# Designing a minibinder for a Frankiaceae M41 peptidase domain

A tryptophan flanked by arginines stands out in a loop of the target, a peptidase M41 domain-containing protein from Frankiaceae. The site around it takes in strands, helices and several acidic side chains.

Target sequence: MSKDHRRIVAVHEAGHWLAAREYAARGVQATLTTTPRGGARGITTLRRWRGSDLQFVAYTLAGATAARLITGDAGLHGSDDLQVARTVCRNIHADISDAEHLAATLVRTHRRHIERAARQLYDTGRI

The binder has 65 residues and forms two helices.

Starting sequence: MILDYEDIGQWLQYITYLLDKAKKILKKKGDKNSKSIKKIIKKLDKADDETDEAVEEFIKEFEKD

Structure prediction before any mutation:
């Protein structure tokens, strides 16, 4: 079994996807595909952001948060999620730990939904 | 140079967030009767649409393998 890499990526993207939906973003979708080297890569996209600034930071952190809490591995190393989160926090004068707490709370509250979404993403490549 | 598609995707979502934030501020604080404010919002709507198109093209490239 290609142990958990595809699942870790799926859970990471499902975390973003769930957070965006909970914060009323529009046009939310996630995609999972195979890289040229046979690994997995994913992306979550949205068309319109409707939440607060702090909620956007929590959304940005929700992928790694979900992967860490559900699979034990934060997932997508090399992602700019943290850089974007820090940039927004600096611009709005917010403490990133507040968004980290929001993201963790969201993931704990909706764990089963995230796991179902991750399974669908893993199985079909799209949600 | 190795292209990390996840990194590009997140920066495209940051652009969408910024466009939506700018429109929200203009709608909340701008003069609702100003022709210039209305024009700025219309141009930001177009930028949102162009960003949506860029994201769609990026997803196609992302899915090609």
């Amino acid at each position: 079994m290609s142990k958990d890499h595809r699942r870790i990526v799926a859970v990471h993207e499902a975390g973003h996807w769930l957070a965006a939906r909970e914060y009323a973003a529009r046009g939310v979708q996630a995609t999972l595909t195979t890289t040229p080297r046979g690994g997995a890569r994913g992306i979550t996209t949205l068309r319109r952001w409707r939440g607060s600034d702090l909620q956007f930071v929590a959304y940005t952190l929700a992928g790694a948060t979900a992967a860490r809490l559900i699979t034990g591995d934060a997932g997508l190393h090399g992602s700019d999620d943290l850089q974007v989160a820090r940039t927004v926090c600096r611009n709005i004068h917010a403490d990133i730990s507040d968004a980290e707490h929001l993201a963790a709370t969201l993931v704990r509250t909706h764990r089963r939904h995230i796991e179902r979404a991750a399974r669908q993403l893993y199985d079909t490549g799209r949600i | 140079m190795i292209l990390d598609y996840e990194d590009i995707g997140q920066w495209l979502q940051y652009i969408t967030y910024l466009l939506d934030k700018a429109k929200k501020i203009l709608k909340k604080k701008g003069d609702k009767n100003s022709k210039s404010i209305k024009k700025i919002i219309k141009k930001l709507d177009k930028a949102d649409d162009e960003t949506d198109e860029a994201v769609e093209e990026f997803i196609k490239e992302f899915e090609k393998d």

All structures and binding effects described here are computed predictions, not experimental measurements. Each round mutates the baseline, meaning the best design so far, and mutations always refer to the binder.

## Round 1

What does D7H/Y14K/D52W do to the starting design?

Prediction: A large loss, so the baseline stays. Originally, binder Asp7 meets target Ser79 and Asp80, Tyr14 covers target Val84, Thr87 and Val88, and Asp52 forms salt bridges with target Arg47 and Arg48. The mutant cannot be placed reliably. Giving up both nonpolar packing and charge pairing may be responsible.

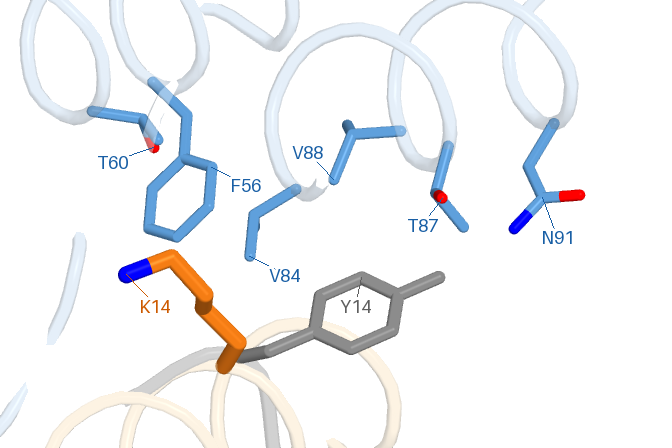
Y14K near target Val84, Thr87 and Val88, with the old side chain gray, the new one orange and target residues blue. Throughout, dashed lines are the polar contacts of just the one model drawn; some don't hold up in repeat predictions, and the text doesn't count them.

## Round 2

How does D7H/Q10Y/W11V/F62L fare?

Prediction: Predicted binding is greatly reduced, and the set is dropped. In the baseline, binder Asp7, Gln10 and Trp11 lie around target Asp80, Asp81 and Val84, while Phe62 rests on the target's strands. No dependable complex emerges for the mutant, so the damage cannot be traced to one mutation.

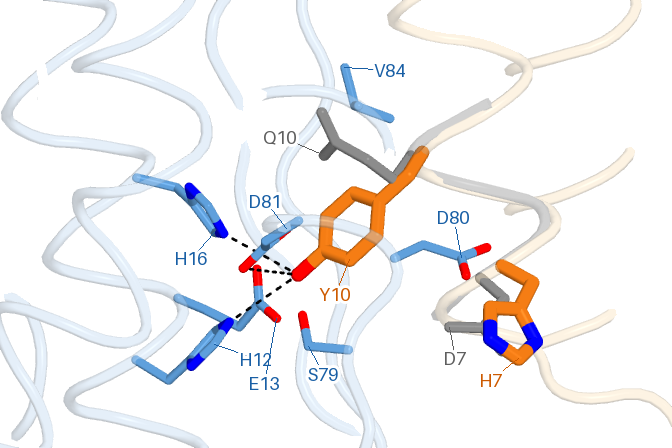
Q10Y and D7H with target Ser79, Asp80, Asp81 and Val84.

## Round 3

What is the effect of I2K, near the binder's N-terminus?

Prediction: Predicted binding is essentially unchanged, and Ile2 stays. Neither side chain makes lasting contact from this loop. Binder Asp7 loses a hydrogen bond to the backbone of target Asp80, at no evident cost.

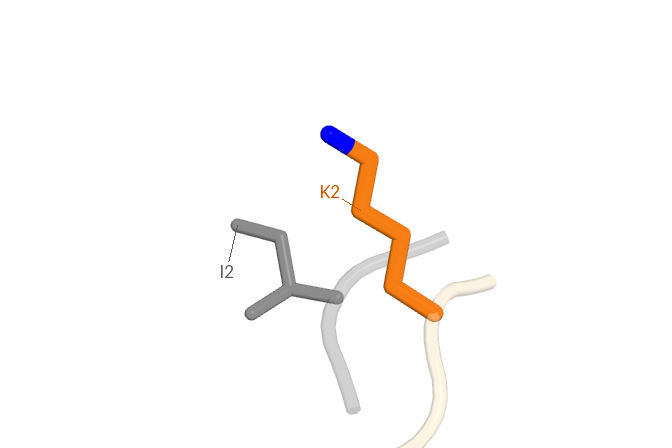
I2K, with no target residue close enough to be drawn.

## Round 4

What follows from E6K/W11G/K21R/D48Q?

Prediction: A predicted gain, and this becomes the baseline. Binder Glu6 lay against target Arg41, whereas Lys6 forms a salt bridge with target Glu13. Gly11 gives up the tryptophan's contacts with target Asp80, Gln83 and Val84. Arg21 preserves the salt bridge to target Asp53, and Gln48 still touches target Arg48 without pairing charges. Binder Gln10 also gains a hydrogen bond to target Asp81.

A positive charge plausibly suits the acidic area around target Glu13, although no mutation is tested alone.

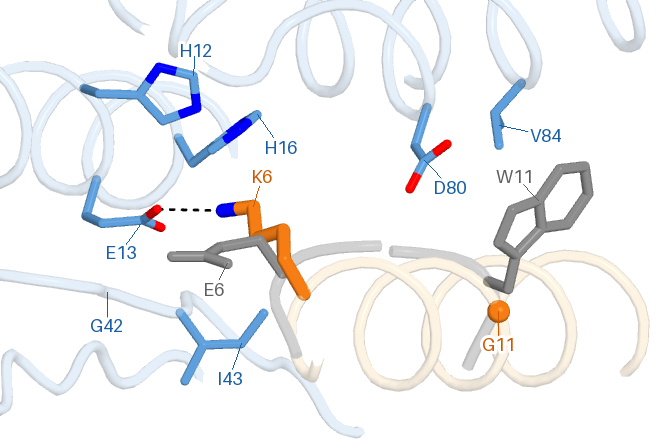
E6K and W11G with target Glu13, Ile43, Asp80 and Val84.

## Round 5

Q13N shortens an amide side chain in the first helix. What happens?

Prediction: The predicted effect is positive, and Asn13 is carried forward. Binder Gln13 touched target Thr45 and hydrogen-bonded to the Leu46 backbone. Asn13 keeps that bond, rests against Leu46 and adds bonds to the target's Thr44 backbone and Tyr59. The shorter amide seems to hold its donor and acceptor at a suitable distance for these partners. Nearby, binder Tyr14 and Thr16 gain packing.

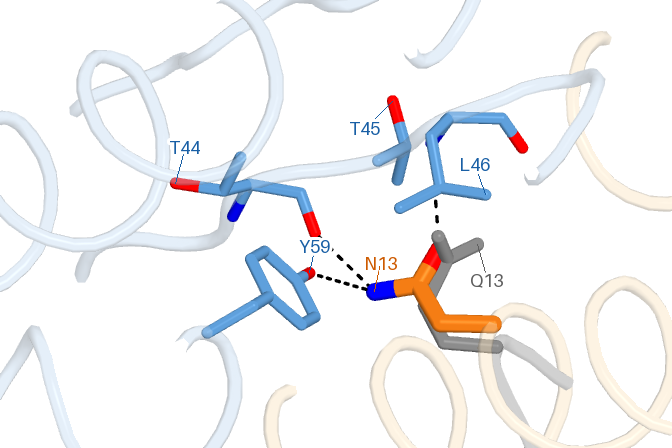
Q13N with target Thr44, Thr45, Leu46 and Tyr59.

## Round 6

How does Q10N, one helical turn earlier, compare with the baseline?

Prediction: Predicted binding is improved, so Asn10 is adopted. Binder Gln10 hydrogen-bonded to target Asp81, while Asn10 engages both Asp80 and Asp81. A better match to this acidic pair appears to outweigh the packing that binder Tyr14 loses against target Phe56 and Val84.

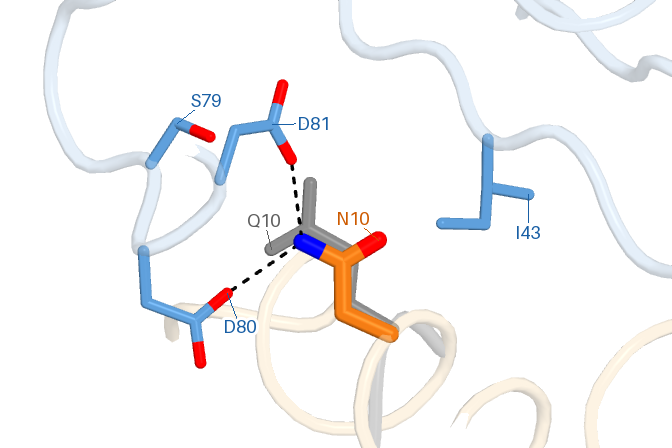
Q10N with target Ile43, Ser79, Asp80 and Asp81.

## Round 7

F58W enlarges an aromatic side chain in the second helix. What is the result?

Prediction: A predicted loss, so Phe58 stays. The phenylalanine lies against Ile43 and Thr45 on a target strand, but the tryptophan finds no stable contact. Its larger ring probably fits this surface less well.

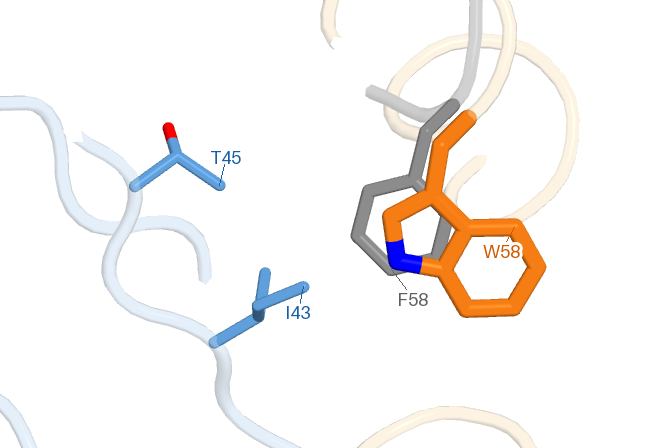
F58W with target Ile43 and Thr45.

## Round 8

What does K24R, in the first helix, do?

Prediction: The predicted effect is neutral, and Lys24 remains. The lysine only grazes target Gly51, whereas arginine forms a salt bridge with target Asp53. Binder Tyr14 also gains contacts with target Val84 and Asn91. These additions bring no clear benefit, perhaps partly because binder Arg21 already pairs with that aspartate.

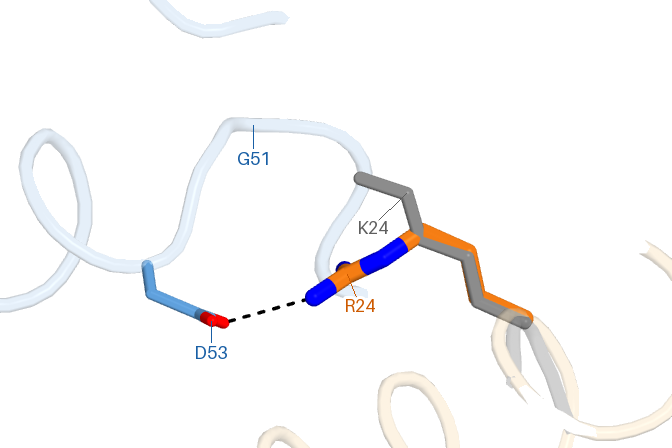
K24R with target Gly51 and Asp53.

## Round 9

How does the design respond to Y5F/R21N/I59F/E63Q?

Prediction: The predicted effect is strongly negative, and the baseline stands. Binder Phe5 adds target Ile43 to its contacts, and Phe59 adds target Gln29 and Thr31. However, Asn21 loses the salt bridge to target Asp53, and Gln63 loses the one to target Arg126. Removing Arg21 may matter, even though binder Lys24 takes over its partner, but the individual effects cannot be separated.

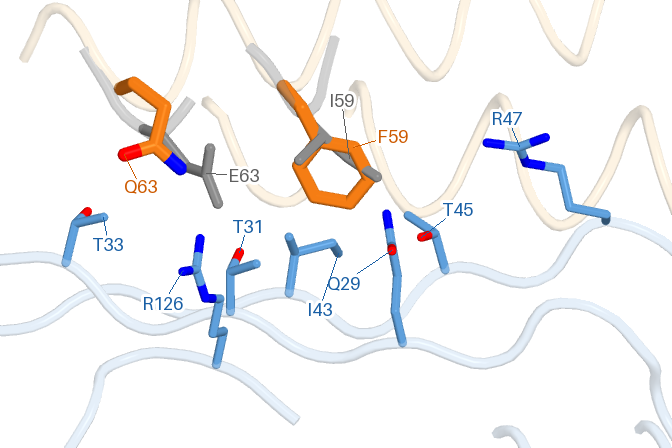
I59F and E63Q with target Gln29, Thr31, Thr33, Thr45 and Arg126.

## Round 10

What comes of N13H/Y14F/Q48N/F58W?

Prediction: A large predicted loss, and none is kept. The binder shifts, and His13 only brushes the target where Asn13 made hydrogen bonds. Binder Lys6 loses its salt bridge to target Glu13, and Asn10 its bond to target Asp81. The binder's Phe14, Asn48 and Trp58 all make contact, so disrupted polar bonding is a plausible cause, though F58W was also unfavorable alone.

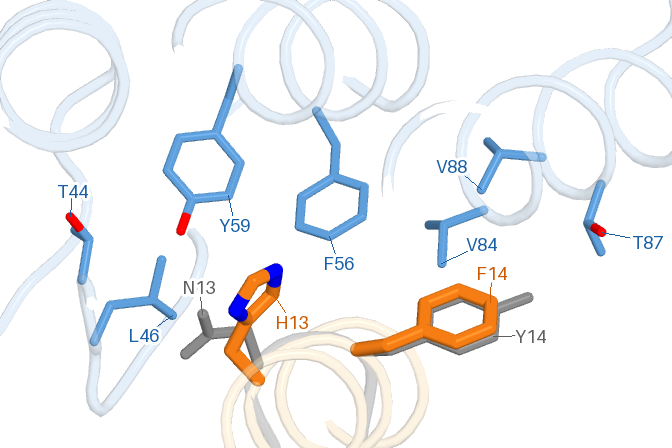
N13H and Y14F with target Thr44, Leu46, Tyr59, Val84 and Val88.

## Round 11

What is the outcome of D7K/G9W/N13Y/D20W?

Prediction: Predicted binding is sharply reduced, and the set is discarded. Binder Lys7 turns a like-charge encounter with target Asp80 into a salt bridge, Trp9 spreads along target Ile43 to Leu46, and Trp20 covers the target's Trp49 loop.

Against that, Tyr13 abandons the asparagine's hydrogen bonds for other contacts, and the salt bridges from binder Asp20 to target Arg50 and from binder Lys6 to target Glu13 disappear. Added bulk seems a poor substitute for those polar pairings.

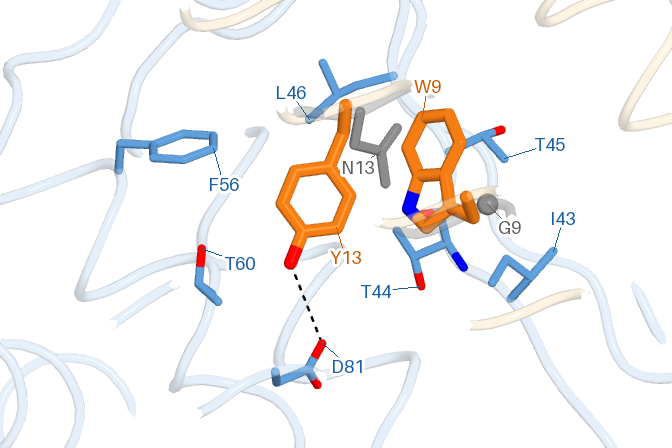
N13Y and G9W with target Ile43, Thr44, Leu46, Phe56 and Asp81.

## Round 12

Where does Y17A/K24E/V55L/F62R leave the design?

Prediction: The predicted loss is large, so the baseline holds. Binder Tyr17 ordinarily nestles among target Trp49, Phe56 and Val88 and hydrogen-bonds to Asp53, while binder Val55 and Phe62 lie on the strands. The mutant has no reliable bound arrangement. Removing both aromatic rings is a likely cause, and the new charges may contribute.

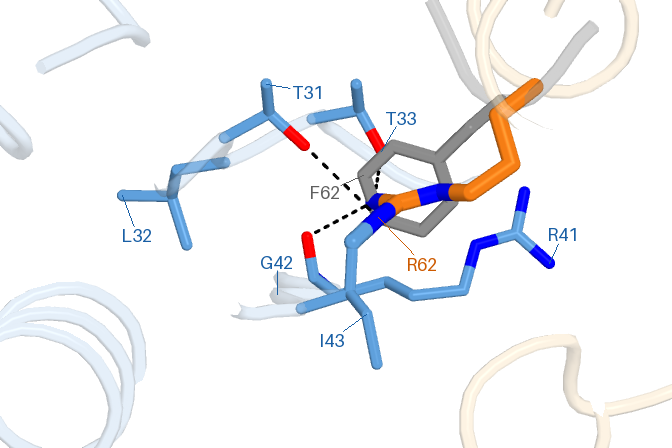
F62R with target Thr31, Thr33, Arg41, Gly42 and Ile43.

## Round 13

G9S adds a small side chain to the first helix. What does it do?

Prediction: Predicted binding stays about level, and Gly9 is retained. Serine rests on target Ile43, which glycine hardly reaches, and binder Asp20 gains contact with target Arg48. Binder Phe58 meanwhile parts from target Thr45, so the changes may cancel.

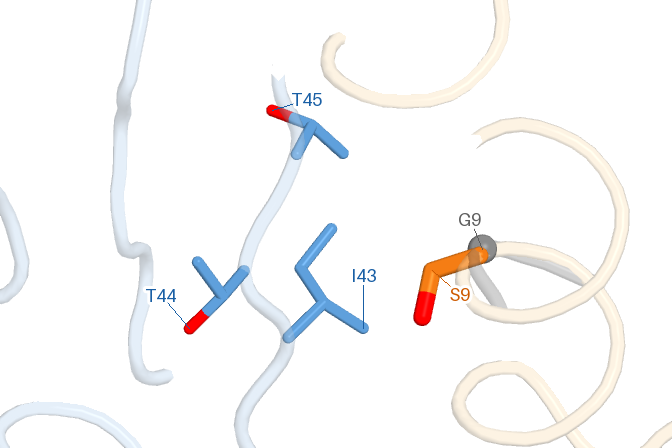
G9S with target Ile43, Thr44 and Thr45.

## Round 14

How does T16V/G30P/E63I perform?

Prediction: Predicted binding is improved, and all three join the baseline. Binder Val16 touches target Leu46, Arg47 and Arg48 as threonine did, with a methyl replacing the hydroxyl. Ile63 keeps contact with target Thr31 and trades the salt bridge to Arg126 for packing against Ile43. Pro30, like the glycine, makes no lasting contact but might stiffen the binder's loop.

Better nonpolar matching could explain the gain, although binder Phe58 and Phe62 lose some packing and no mutation is isolated.

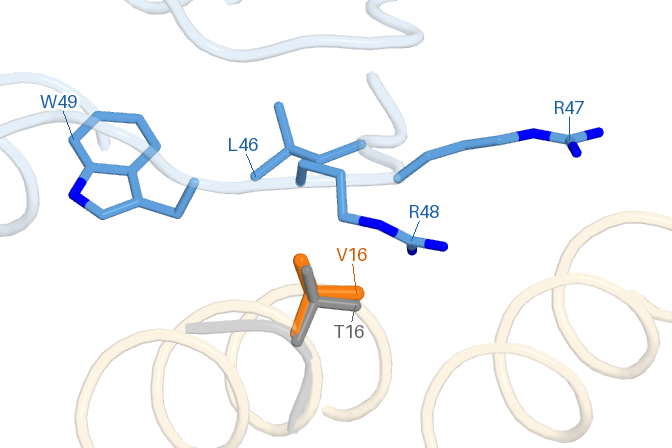
T16V with target Leu46, Arg47, Arg48 and Trp49.

## Round 15

What happens with I41V, in the second helix?

Prediction: No appreciable change is predicted, and Ile41 stays. Neither residue has sustained contact with the target, which may be why trimming a carbon matters little.

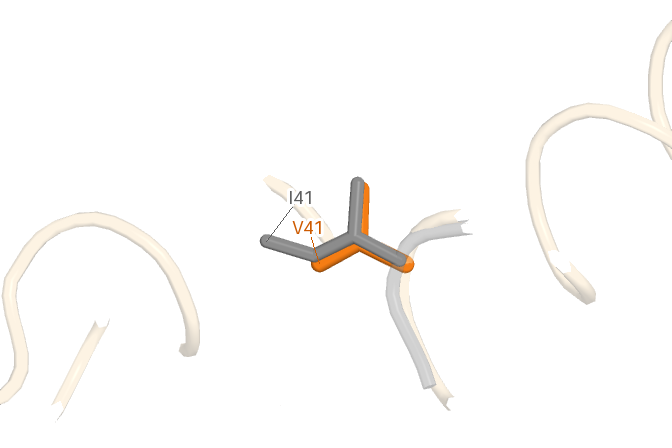
I41V, with no target residue near enough to be drawn.

## Round 16

F58H introduces a smaller, more polar ring. What is its effect?

Prediction: The predicted effect is negative, and Phe58 is kept. Histidine scarcely reaches target Ile43, against which phenylalanine packs. Binder Leu3 also loses contact with target Leu76, Gly78 and Ser79, though a few contacts form elsewhere. Together with F58W, this suggests that the position suits a nonpolar ring of phenylalanine's size.

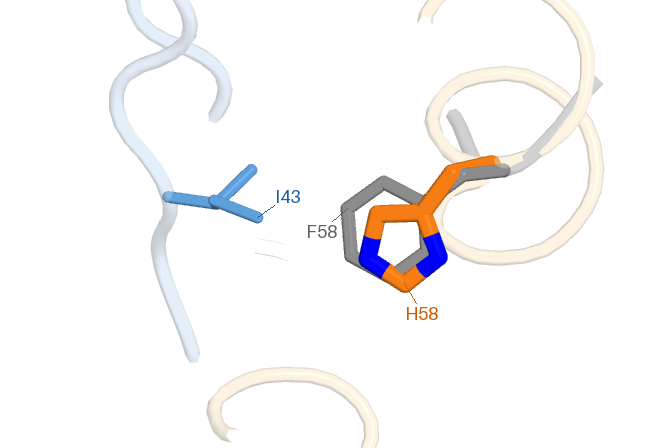
F58H with target Ile43.

## What this target wants from a binder

The best design is the baseline from round 14, carrying E6K/Q10N/W11G/Q13N/T16V/K21R/G30P/D48Q/E63I. Its predicted binding is greatly improved over the start, and its interface is modelled with confidence.

Final sequence: MILDYKDIGNGLNYIVYLLDRAKKILKKKPDKNSKSIKKIIKKLDKAQDETDEAVEEFIKEFIKD

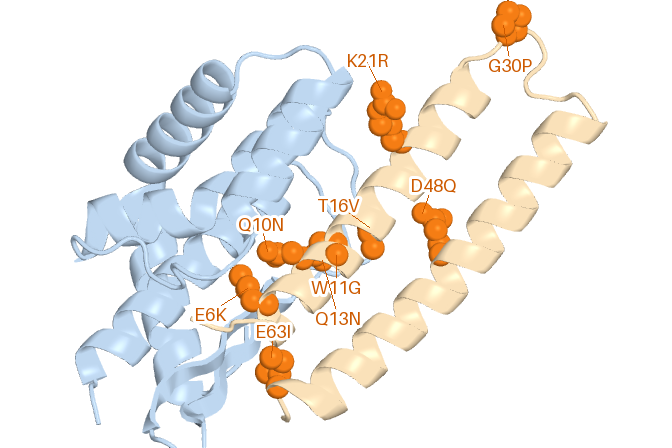
The final complex, with the target pale blue, the binder pale orange and side chains that differ from the start as orange spheres.

On the binder's first helix, the predictions most clearly favor short amides: Asn10 for target Asp80 and Asp81, and Asn13 for target Tyr59 and the Thr44 and Leu46 backbone. With support only from combined mutations, they also favor positive charges at 6 and 21 for target Glu13 and Asp53, tyrosines at 14 and 17 around target Phe56 and Val88, and Val16 and Asp20 along the target's Trp49 loop.

On the second helix, they favor phenylalanine at 58 against target Ile43. In the best model, nonpolar residues at 55, 59 and 63 also cover the strands, Phe62 makes a backbone hydrogen bond to target Arg41, and acidic residues at 52 and 56 pair with target Arg48 and Arg47.

The predictions argue against tryptophan or histidine at binder position 58, and against combinations that put a ring at 13, remove the charge at 21 or strip aromatic residues from 14, 17 or 62. Extra contacts alone do not assure a predicted gain: side chains whose length and chemistry match their partners fare best.